The starting design is a nanobody modelled against bacterial ribonuclease HII. Its CDR3 runs alongside a target loop, while CDR1 and CDR2 reach the neighbouring helices. All structures and binding effects here come from computation, not experiment.

Target sequence: MEINISKKSVMAVKNQLSDLSLAEQKAWIPILRADERKGIQALAEQIERRLQKVAMEEERLAHMWQIERALQADGYCRIAGTDEAGRGPLAGPVVAAAVILPDNLFLPGLNDSKKINASKREALAARIRAAALSYAIGEVSEAEIDRLNILHAAELAMNRALAALGDFSIVLVDGTNRVDGKYRQKNVIGGDAKSASIAAASILAKVHRDALMLKLDQSYPQYGFAQHKGYGTADHYAAIRRYGPSPCHRKSFKLFQ

Starting nanobody: QVQLVESGGGSVQAGGSLRLSCAASGNDLVFAAKGWFRQGPGKEREGVASIRTFLEKAYYTDSVKGRFTISQDNAKNTIYLQMNSLKPEDTAMYFCAGSVRRISDLLAVEKYDYWGRGTQVTVSS

Predicted starting complex, target first:
């Protein structure tokens, strides 16, 4: 990298910088700022914005471990997280996941599963499965939802996941859901944004349920499950009116609008 | 499932240079830290150079500062160790390692969960 940029065009300097890592580009900021040309000074500003974005994401990810860190300080050594997906859909099972993560696991992009696009969600799910100390899925069928109700079905899905997870000392639970009384639990309102363990579970549950709905679309292609995942869209209600409910529809739900 | 594979080792005269590479494959994992470690004959494994992958901040043991440079190519999932001004005491098996956890002591051997098989570096006087 040539140090003297005074004879280089703005585009030539930009191209030279693009060959460098962000850390290497950071070292150039004082030189770029000292240049008289506003176009060169703007390159320094762009590098600074990228550095700030990286630092902010690092801090955000660190804050998602605050609850787990506090529990570790109180003596809890194997902390589980659990969350469910699929309470609202008219069809298909409700799914929960439970996970135990290595301490301070690095998962860039980890967030509420609803804020992450499908491609990024699947990539995060693969990373979570590869790195978790343990994880498990619990499913509760449409028939079981109809027999129980959706609240108790979601809690049953969580309990099935937790039963398959192996030993843990406490479980972080999203929202106000109750798990089996034999487990020590701590509820976290908005937990999928506040706890890495809950966020990881929410991603695993969502990815798993979406895959199940794609399989149901193969069996019942007339309802559009691949697109709406069983949620009550206008197209879904129209399909129910035209074809009637399928065996995978939740008969206890309001299926006709 | 994750494999870390070192290359670039070999024999060199004192004062010479070598560049080590470590490629990660089978990679559903994202490392928070990657590093180079070494074990000399009859010695414990020790940290040489490490990098915080997201911040791209490097750390070095004192005996290699100014002589060794760690770098990474995240697109290729590869880290490098440029070793200049090599000394006979740099003779060791060099290992690549990764941690999926955010850790505070980046040169501590026990903080790394994923290891390569190593590549031999021999510096003759």
């Amino acid at each position: 990298m040539e140090i003297n940029i005074s004879k280089k065009s703005v585009m030539a300097v930009k191209n030279q910088l693009s060959d460098l890592s962000l850390a290497e580009q950071k070292a150039w900021i004082p030189i770029l700022r000292a240049d008289e040309r506003k176009g060169i000074q703007a390159l320094a500003e762009q590098i600074e914005r990228r550095l700030q974005k990286v630092a902010m994401e690092e801090e955000r990810l660190a804050h998602m471990w605050q609850i787990e860190r506090a529990l570790q300080a109180d003596g809890y050594c194997r902390i589980a997280g659990t969350d469910e997906a699929g309470r609202g859909p008219l069809a298909g099972p409700v799914v929960a996941a439970a996970v135990i993560l290595p301490d301070n696991l690095f998962l860039p992009g980890l967030n509420d599963s609803k804020k992450i696009n499908a491609s990024k969600r699947e990539a995060l799910a693969a990373r979570i499965r590869a790195a978790a100390l343990s994880y498990a899925i619990g499913e509760v069928s449409e028939a079981e939802i109809d027999r129980l109700n959706i609240l108790h079905a979601a809690e049953l899905a969580m309990n099935r996941a937790l039963a398959a997870l192996g030993d843990f000392s406490i479980v972080l639970v999203d929202g106000t859901n109750r798990v089996d009384g034999k487990y020590r639990q701590k509820n976290v309102i908005g937990g999928d944004a506040k706890s890495a363990s809950i966020a990881a579970a929410s991603i695993l549950a969502k990815v798993h349920r979406d895959a199940l709905m794609l399989k149901l679309d193969q069996s019942y292609p007339q309802y559009g499950f691949a697109q709406h995942k069983g949620y009550g869209t206008a197209d879904h209600y129209a399909a129910i009116r035209r074809y009637g409910p399928s065996p995978c529809h939740r008969k206890s739900f309001k299926l006709f609008q | 499932q994750v494999q870390l594979v070192e290359s670039g080792g070999g024999s060199v005269q004192a004062g010479g240079s070598l560049r080590l590479s470590c490629a990660a494959s089978g990679n559903d994992l994202v490392f928070a830290a990657k590093g180079w470690f070494r074990q000399g004959p009859g010695k414990e494994r020790e940290g040489v150079a490490s990098i915080r992958t997201f911040l791209e901040k490097a750390y070095y043991t004192d005996s290699v500062k100014g002589r060794f440079t760690i770098s990474q190519d995240n697109a290729k999932n590869t880290i490098y160790l440029q070793m200049n001004s090599l000394k006979p005491e740099d003779t060791a098996m060099y290992f690549c390692a990764g941690s999926v956890r955010r850790i505070s002591d980046l040169l501590a051997v026990e903080k790394y969960d994923y290891w390569g098989r190593g590549t031999q570096v021999t510096v003759s006087s």

Numbering is sequential along each chain, without an antibody scheme. Each candidate is compared with the baseline, the best design so far. Replaced residues belong to the binder, and the residues they contact belong to the target.

## Val100Ala

Val100 in CDR3 rests against Leu105 and forms a backbone hydrogen bond with Phe106. Is Val100Ala predicted to bind more tightly or more loosely than the baseline?

Far more loosely, and no reliable binding arrangement emerges. Alanine is probably too small to cover Leu105 and steady the backbone pairing.

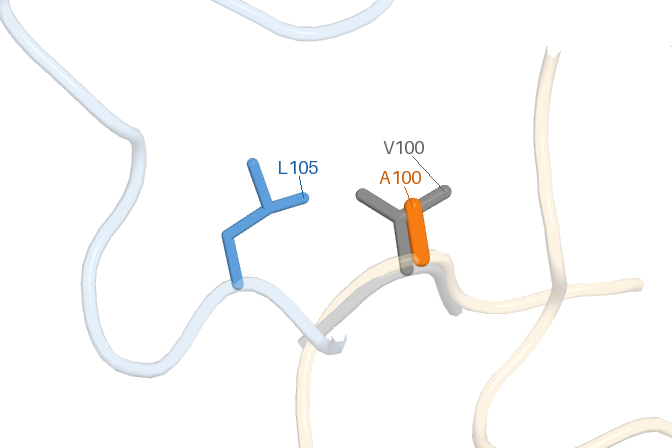
Val100Ala beside target Leu105, with the old side chain gray, the new one orange and target residues blue. Here and below, any dashes link polar atoms that lie close in one sampled model; the description keeps to bonds found in a majority of the models.

## Leu55Phe

Leu55 in CDR2 only grazes the target's Val54. Would you expect Leu55Phe to loosen the modelled hold?

Yes, it loosens. The ring lies against Val54 and Glu58, but the binder's Glu56 loses its hydrogen bond to Ser21. The extra bulk may displace CDR2.

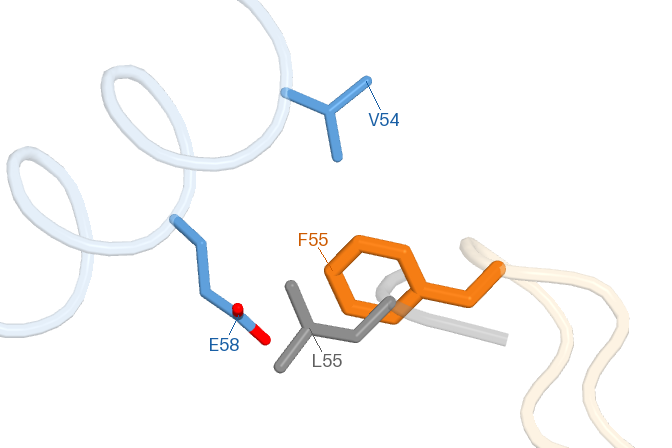
Leu55Phe with target Val54 and Glu58.

## Arg102Asp

Arg102 in CDR3 forms a salt bridge with Glu58, touches Ala62, Asn104 and Phe106, and hydrogen-bonds to Asn104. Weaker or stronger in prediction: the binder with Arg102Asp?

Much weaker, with no dependable placement on the target. Aspartate likely suffers from both its short reach and a negative charge near Glu58.

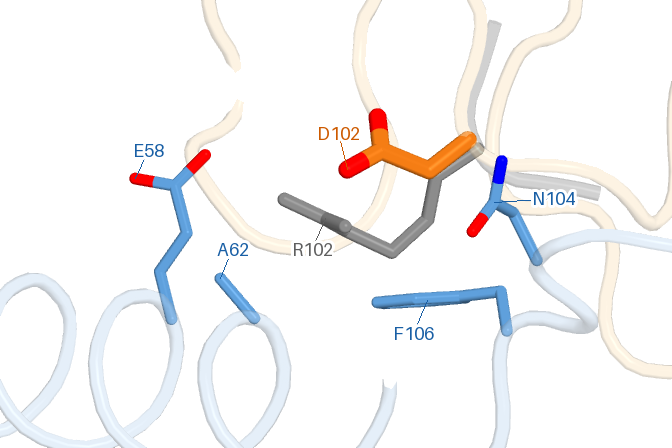
Arg102Asp with target Glu58, Ala62, Asn104 and Phe106.

## Arg102Met

The same arginine still links Glu58 to the loop at Asn104. Is predicted binding enhanced by Arg102Met?

Yes, enhanced, and this candidate becomes the baseline. Methionine adds contact with Leu61 while keeping Ala62, Asn104, Phe106 and the backbone-to-backbone bond with Asn104. The binder's Arg52 takes over the Glu58 salt bridge, and its Arg101 reaches Asn104. A long nonpolar chain seems to suit this partly hydrophobic site, with the charge supplied from elsewhere.

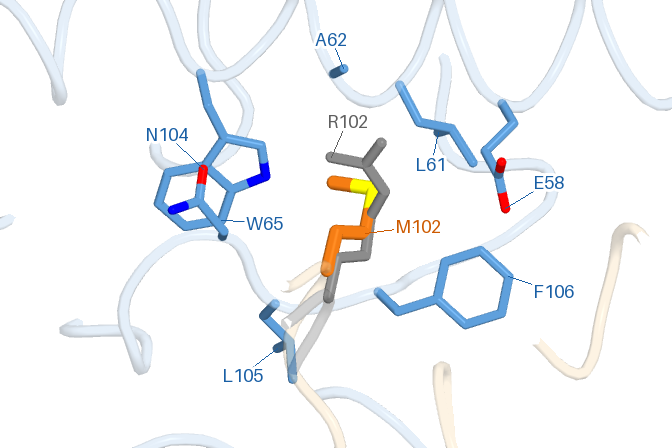
Arg102Met among target Glu58, Leu61, Ala62, Asn104 and Phe106.

## Asp28Tyr + Arg101Thr

Asp28 in CDR1 touches Ala126 and Arg127, while Arg101 in CDR3 lies along the target's Pro102, Asp103 and Asn104. Is Asp28Tyr + Arg101Thr a predicted improvement or regression?

A regression. Tyrosine keeps only Ala126, and threonine only Asn104. Each also removes a charge near an oppositely charged target residue, so either could be responsible.

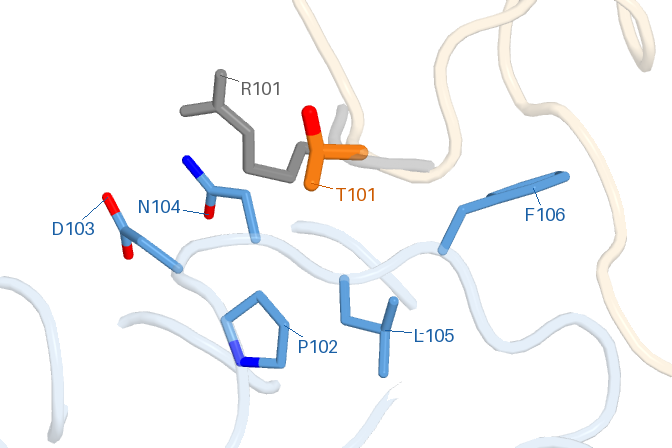
Arg101Thr beside the target loop from Pro102 to Phe106.

## Phe31Leu

Phe31 in CDR1 makes only glancing contact with Phe106. Does Phe31Leu bind more tightly or more loosely in the model?

Neither; it binds about as well, and the baseline stays. Leucine is equally distant from Phe106, suggesting that the ring contributes little to the interface.

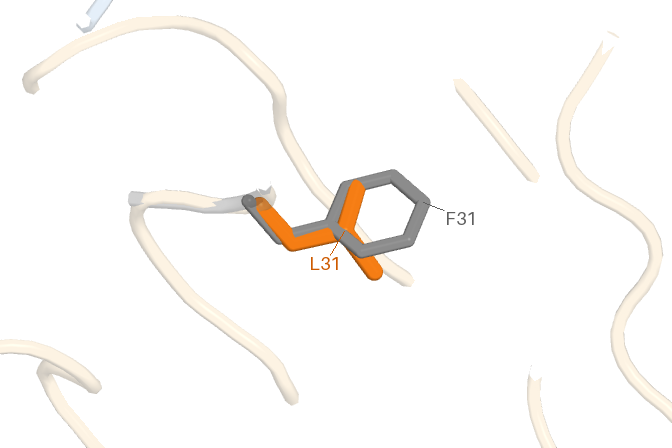
Phe31Leu, with no target residue near enough to draw.

## Val30Asp

Val30 in CDR1 sits against Phe106, Pro108 and Arg127. Would you expect Val30Asp to loosen the computed hold?

Yes, it loosens, although aspartate keeps those neighbours and forms a salt bridge with Arg127, and the binder's Glu56 gains contact with Leu22. Stripping water from a carboxylate beside Phe106 and Pro108 may cost more than the bridge repays.

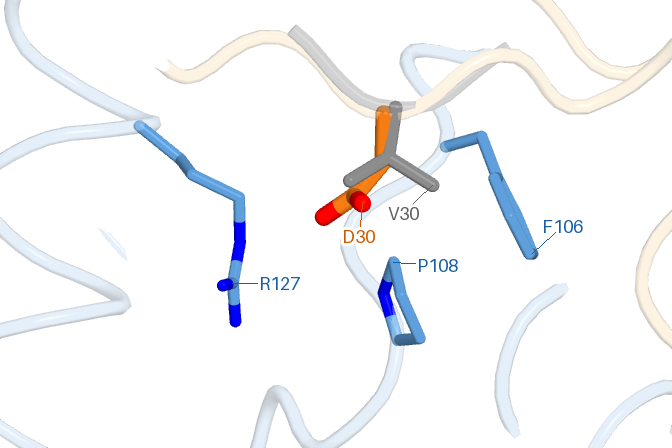
Val30Asp with target Phe106, Pro108 and Arg127.

## Phe54Ile

The binder's Phe54, in CDR2, contacts the target's Val54, Glu57, Phe106 and Pro108. Weaker or stronger in prediction: the binder with Phe54Ile?

Neither, so phenylalanine stays. Isoleucine retains only Val54 and Phe106, and the binder's Glu56 slips off Ala23. Covering those hydrophobic neighbours may be enough here.

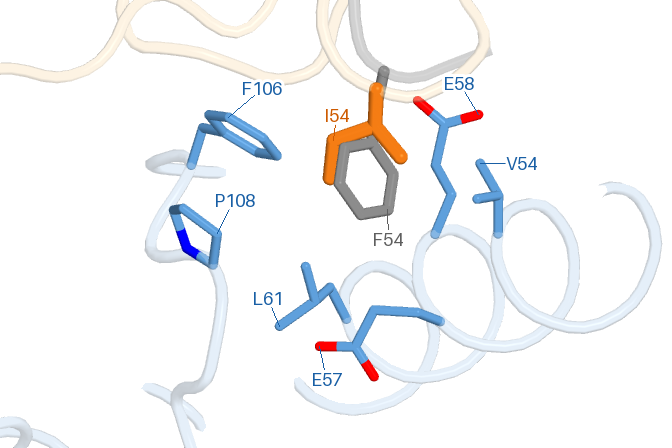
Phe54Ile with target Val54, Glu57, Phe106 and Pro108.

## Val100Ile

Val100 still meets Leu105 and pairs its backbone with Phe106. Is modelled binding enhanced by Val100Ile?

Yes, and the replacement joins Met102 in the baseline. Both interactions persist, though the binder's Glu56 loses contact with Ala23. No new partner explains the gain, but a larger branched chain may cover Leu105 better, consistent with the alanine result.

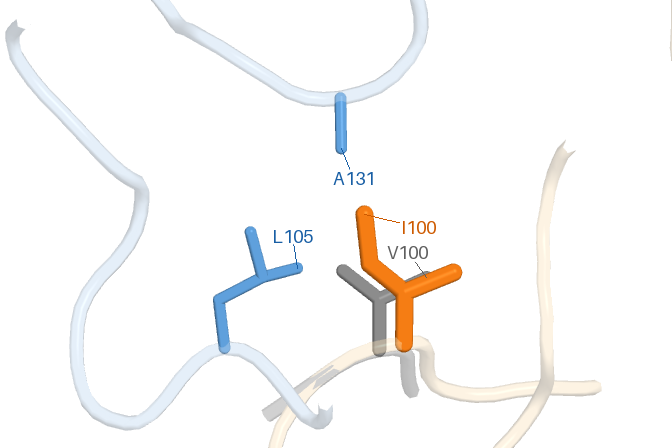
Val100Ile with target Leu105 and Ala131.

## Phe54Met + Met102Arg

The binder's Phe54 now touches the target's Val54, Glu57 and Phe106, while Met102 meets Leu61, Ala62, Asn104 and Phe106. Is Phe54Met + Met102Arg a computed improvement or regression?

Neither; it performs on par and is not kept. Met54 contacts Glu57, Glu58, Leu61 and Phe106. Arg102 leaves Leu61 and reclaims the Glu58 salt bridge from the binder's Arg52. The two positions may compensate for each other, but their effects cannot be separated.

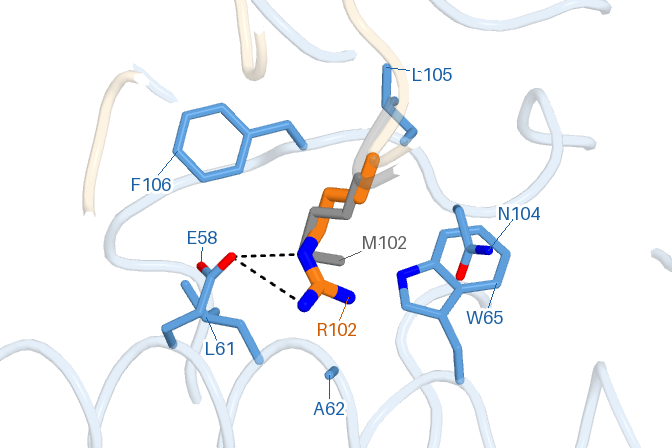
Met102Arg among target Glu58, Leu61, Ala62, Asn104 and Phe106.

## Glu56Gly

Glu56 in CDR2 now just brushes Ser21, Leu22 and Ala23. Is Glu56Gly predicted to bind more tightly or more loosely?

About equally, leaving the baseline in place. Glycine skims Ser21 and Ala23. Elsewhere, the binder's Ile100 reaches Ala131, its Arg52 loses the salt bridge, and its Leu55 leaves the target's Ala55 and Glu58. The glutamate appears dispensable in this design.

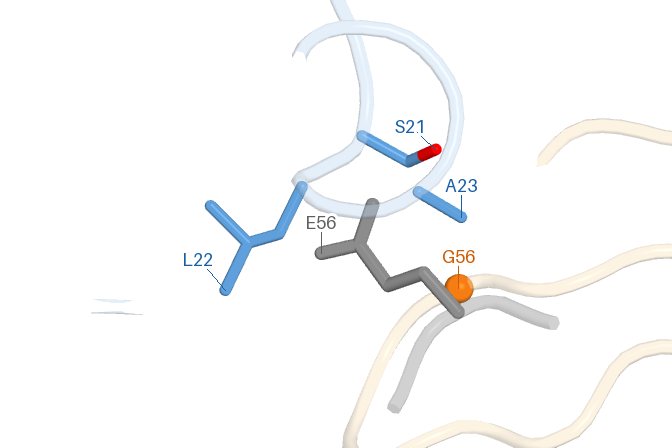
Glu56Gly near target Ser21, Leu22 and Ala23.

## Leu29Asn

Leu29 in CDR1 lies against Ala130 and Ala131 on a target helix. Would you expect Leu29Asn to loosen the predicted hold?

Yes, it loosens. Asparagine leaves both alanines and merely grazes Phe106. The binder's Asp28 loses Ala126 and its Val30 loses Phe106 and Pro108, although its Glu56 regains the Ser21 hydrogen bond. Leucine probably anchors CDR1 on a nonpolar patch that suits an amide poorly.

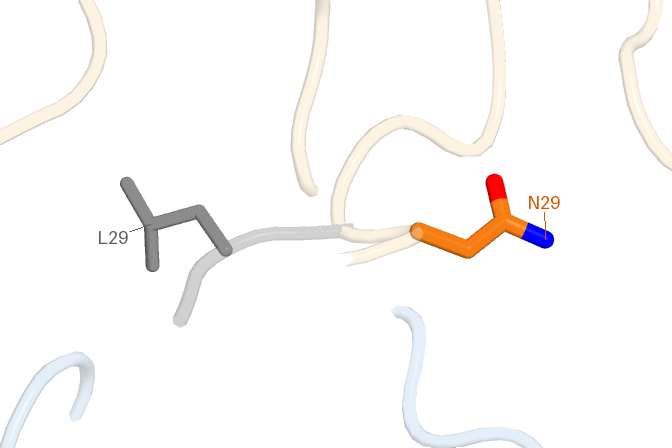
Leu29Asn, with the old binder superimposed on the new pose and no target residue near enough to draw.

## Phe54Leu + Leu55Ile

The binder's Phe54 touches the target's Val54, Glu57 and Phe106, and its Leu55 touches the target's Val54, Ala55 and Glu58. Weaker or stronger in the model: Phe54Leu + Leu55Ile?

Stronger, and both replacements enter the baseline. Leu54 keeps the ring's partners and adds Glu58, while Ile55 keeps Val54 and Glu58 but gives up Ala55. The aliphatic pair may fit the helix more snugly, though neither can be credited alone.

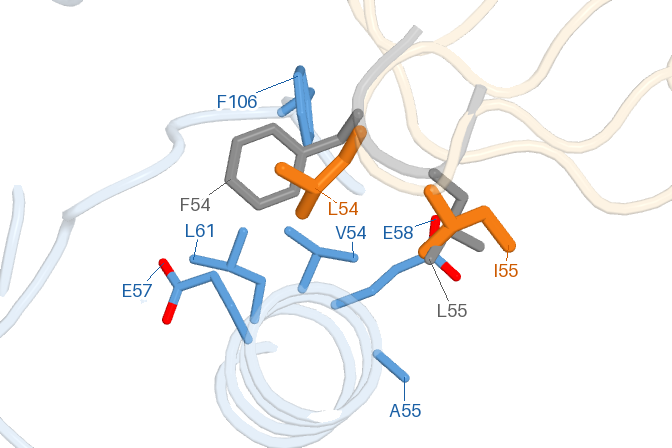
Phe54Leu + Leu55Ile with target Val54, Ala55, Glu57, Glu58 and Phe106.

## Arg101Trp

Arg101 stretches along the target's Pro102, Asp103 and Asn104. Is computed binding enhanced by Arg101Trp?

No, it is greatly diminished. Tryptophan touches Pro102 and Leu105 but abandons Asp103 and Asn104. A flexible, positive chain probably suits this polar, acidic stretch better than a rigid ring system.

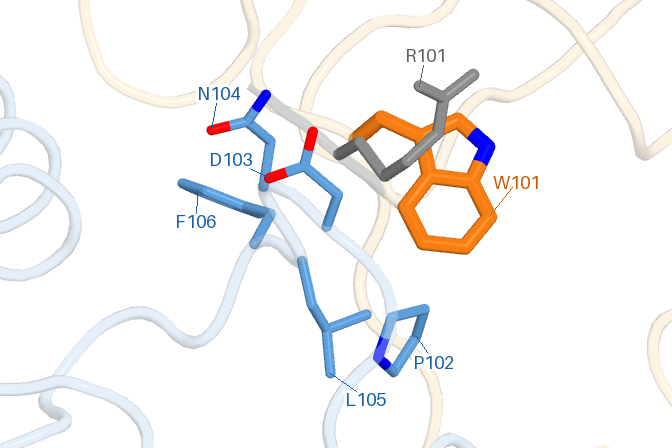
Arg101Trp beside the target loop from Pro102 to Phe106.

## Val30Lys

Val30 remains against Phe106, Pro108 and Arg127. Is Val30Lys a predicted improvement or regression?

Neither, so valine stays. Lysine keeps the same neighbours despite bringing a like charge near Arg127. Its hydrocarbon stem may stand in for valine as aspartate's short chain cannot, suggesting that nonpolar contact matters more here than charge pairing.

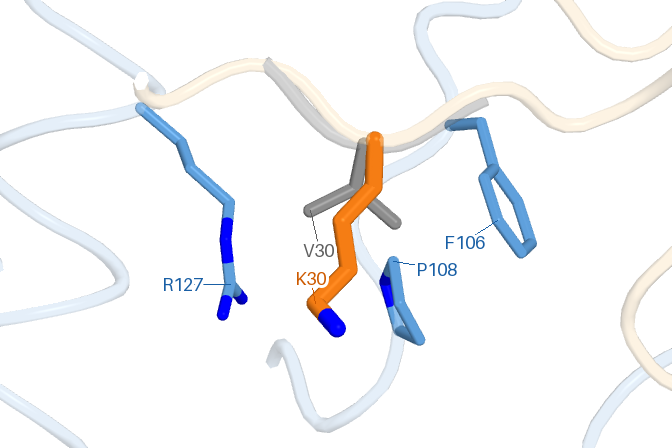
Val30Lys with target Phe106, Pro108 and Arg127.

## What the predictions favor

The best design carries Phe54Leu + Leu55Ile + Val100Ile + Arg102Met. It is predicted to bind far better than the start, with a confidently modelled interface.

Its sequence: QVQLVESGGGSVQAGGSLRLSCAASGNDLVFAAKGWFRQGPGKEREGVASIRTLIEKAYYTDSVKGRFTISQDNAKNTIYLQMNSLKPEDTAMYFCAGSIRMISDLLAVEKYDYWGRGTQVTVSS

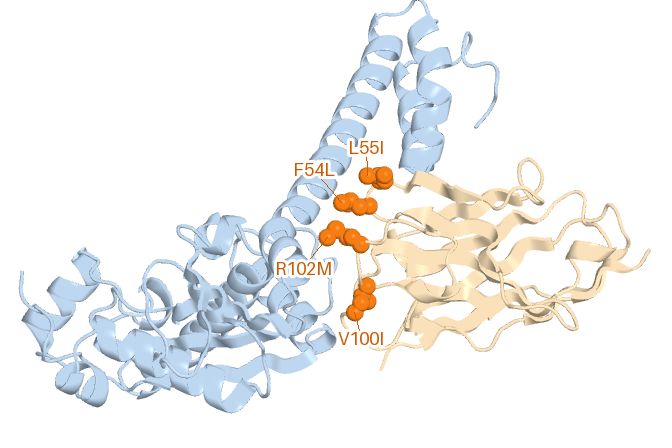
The whole final complex, with the target pale blue, the binder pale orange and side chains that differ from the start as orange spheres.

The predictions favor a CDR3 that pairs its backbone with the target's Asn104 and Phe106. Binder position 100 does best with a sizeable branched hydrophobe against Leu105, and position 101 with arginine along Asp103 and Asn104. Position 102 needs a long chain, preferably methionine reaching Leu61 while the binder's Arg52 pairs with Glu58.

On the flanks, they favor leucine at binder position 29 against Ala130 and Ala131, nonpolar surface at 30 against Phe106 and Pro108, and medium aliphatic chains at 54 and 55 against the helix bearing the target's Val54. Positions 31 and 56 tolerate the smaller residues tried.

The replacements to avoid most are alanine at 100, tryptophan at 101 and aspartate at 102, followed by asparagine at 29, aspartate at 30, phenylalanine at 55 and the Asp28Tyr + Arg101Thr pair. An added salt bridge or a bigger ring does not by itself improve predicted binding to this surface.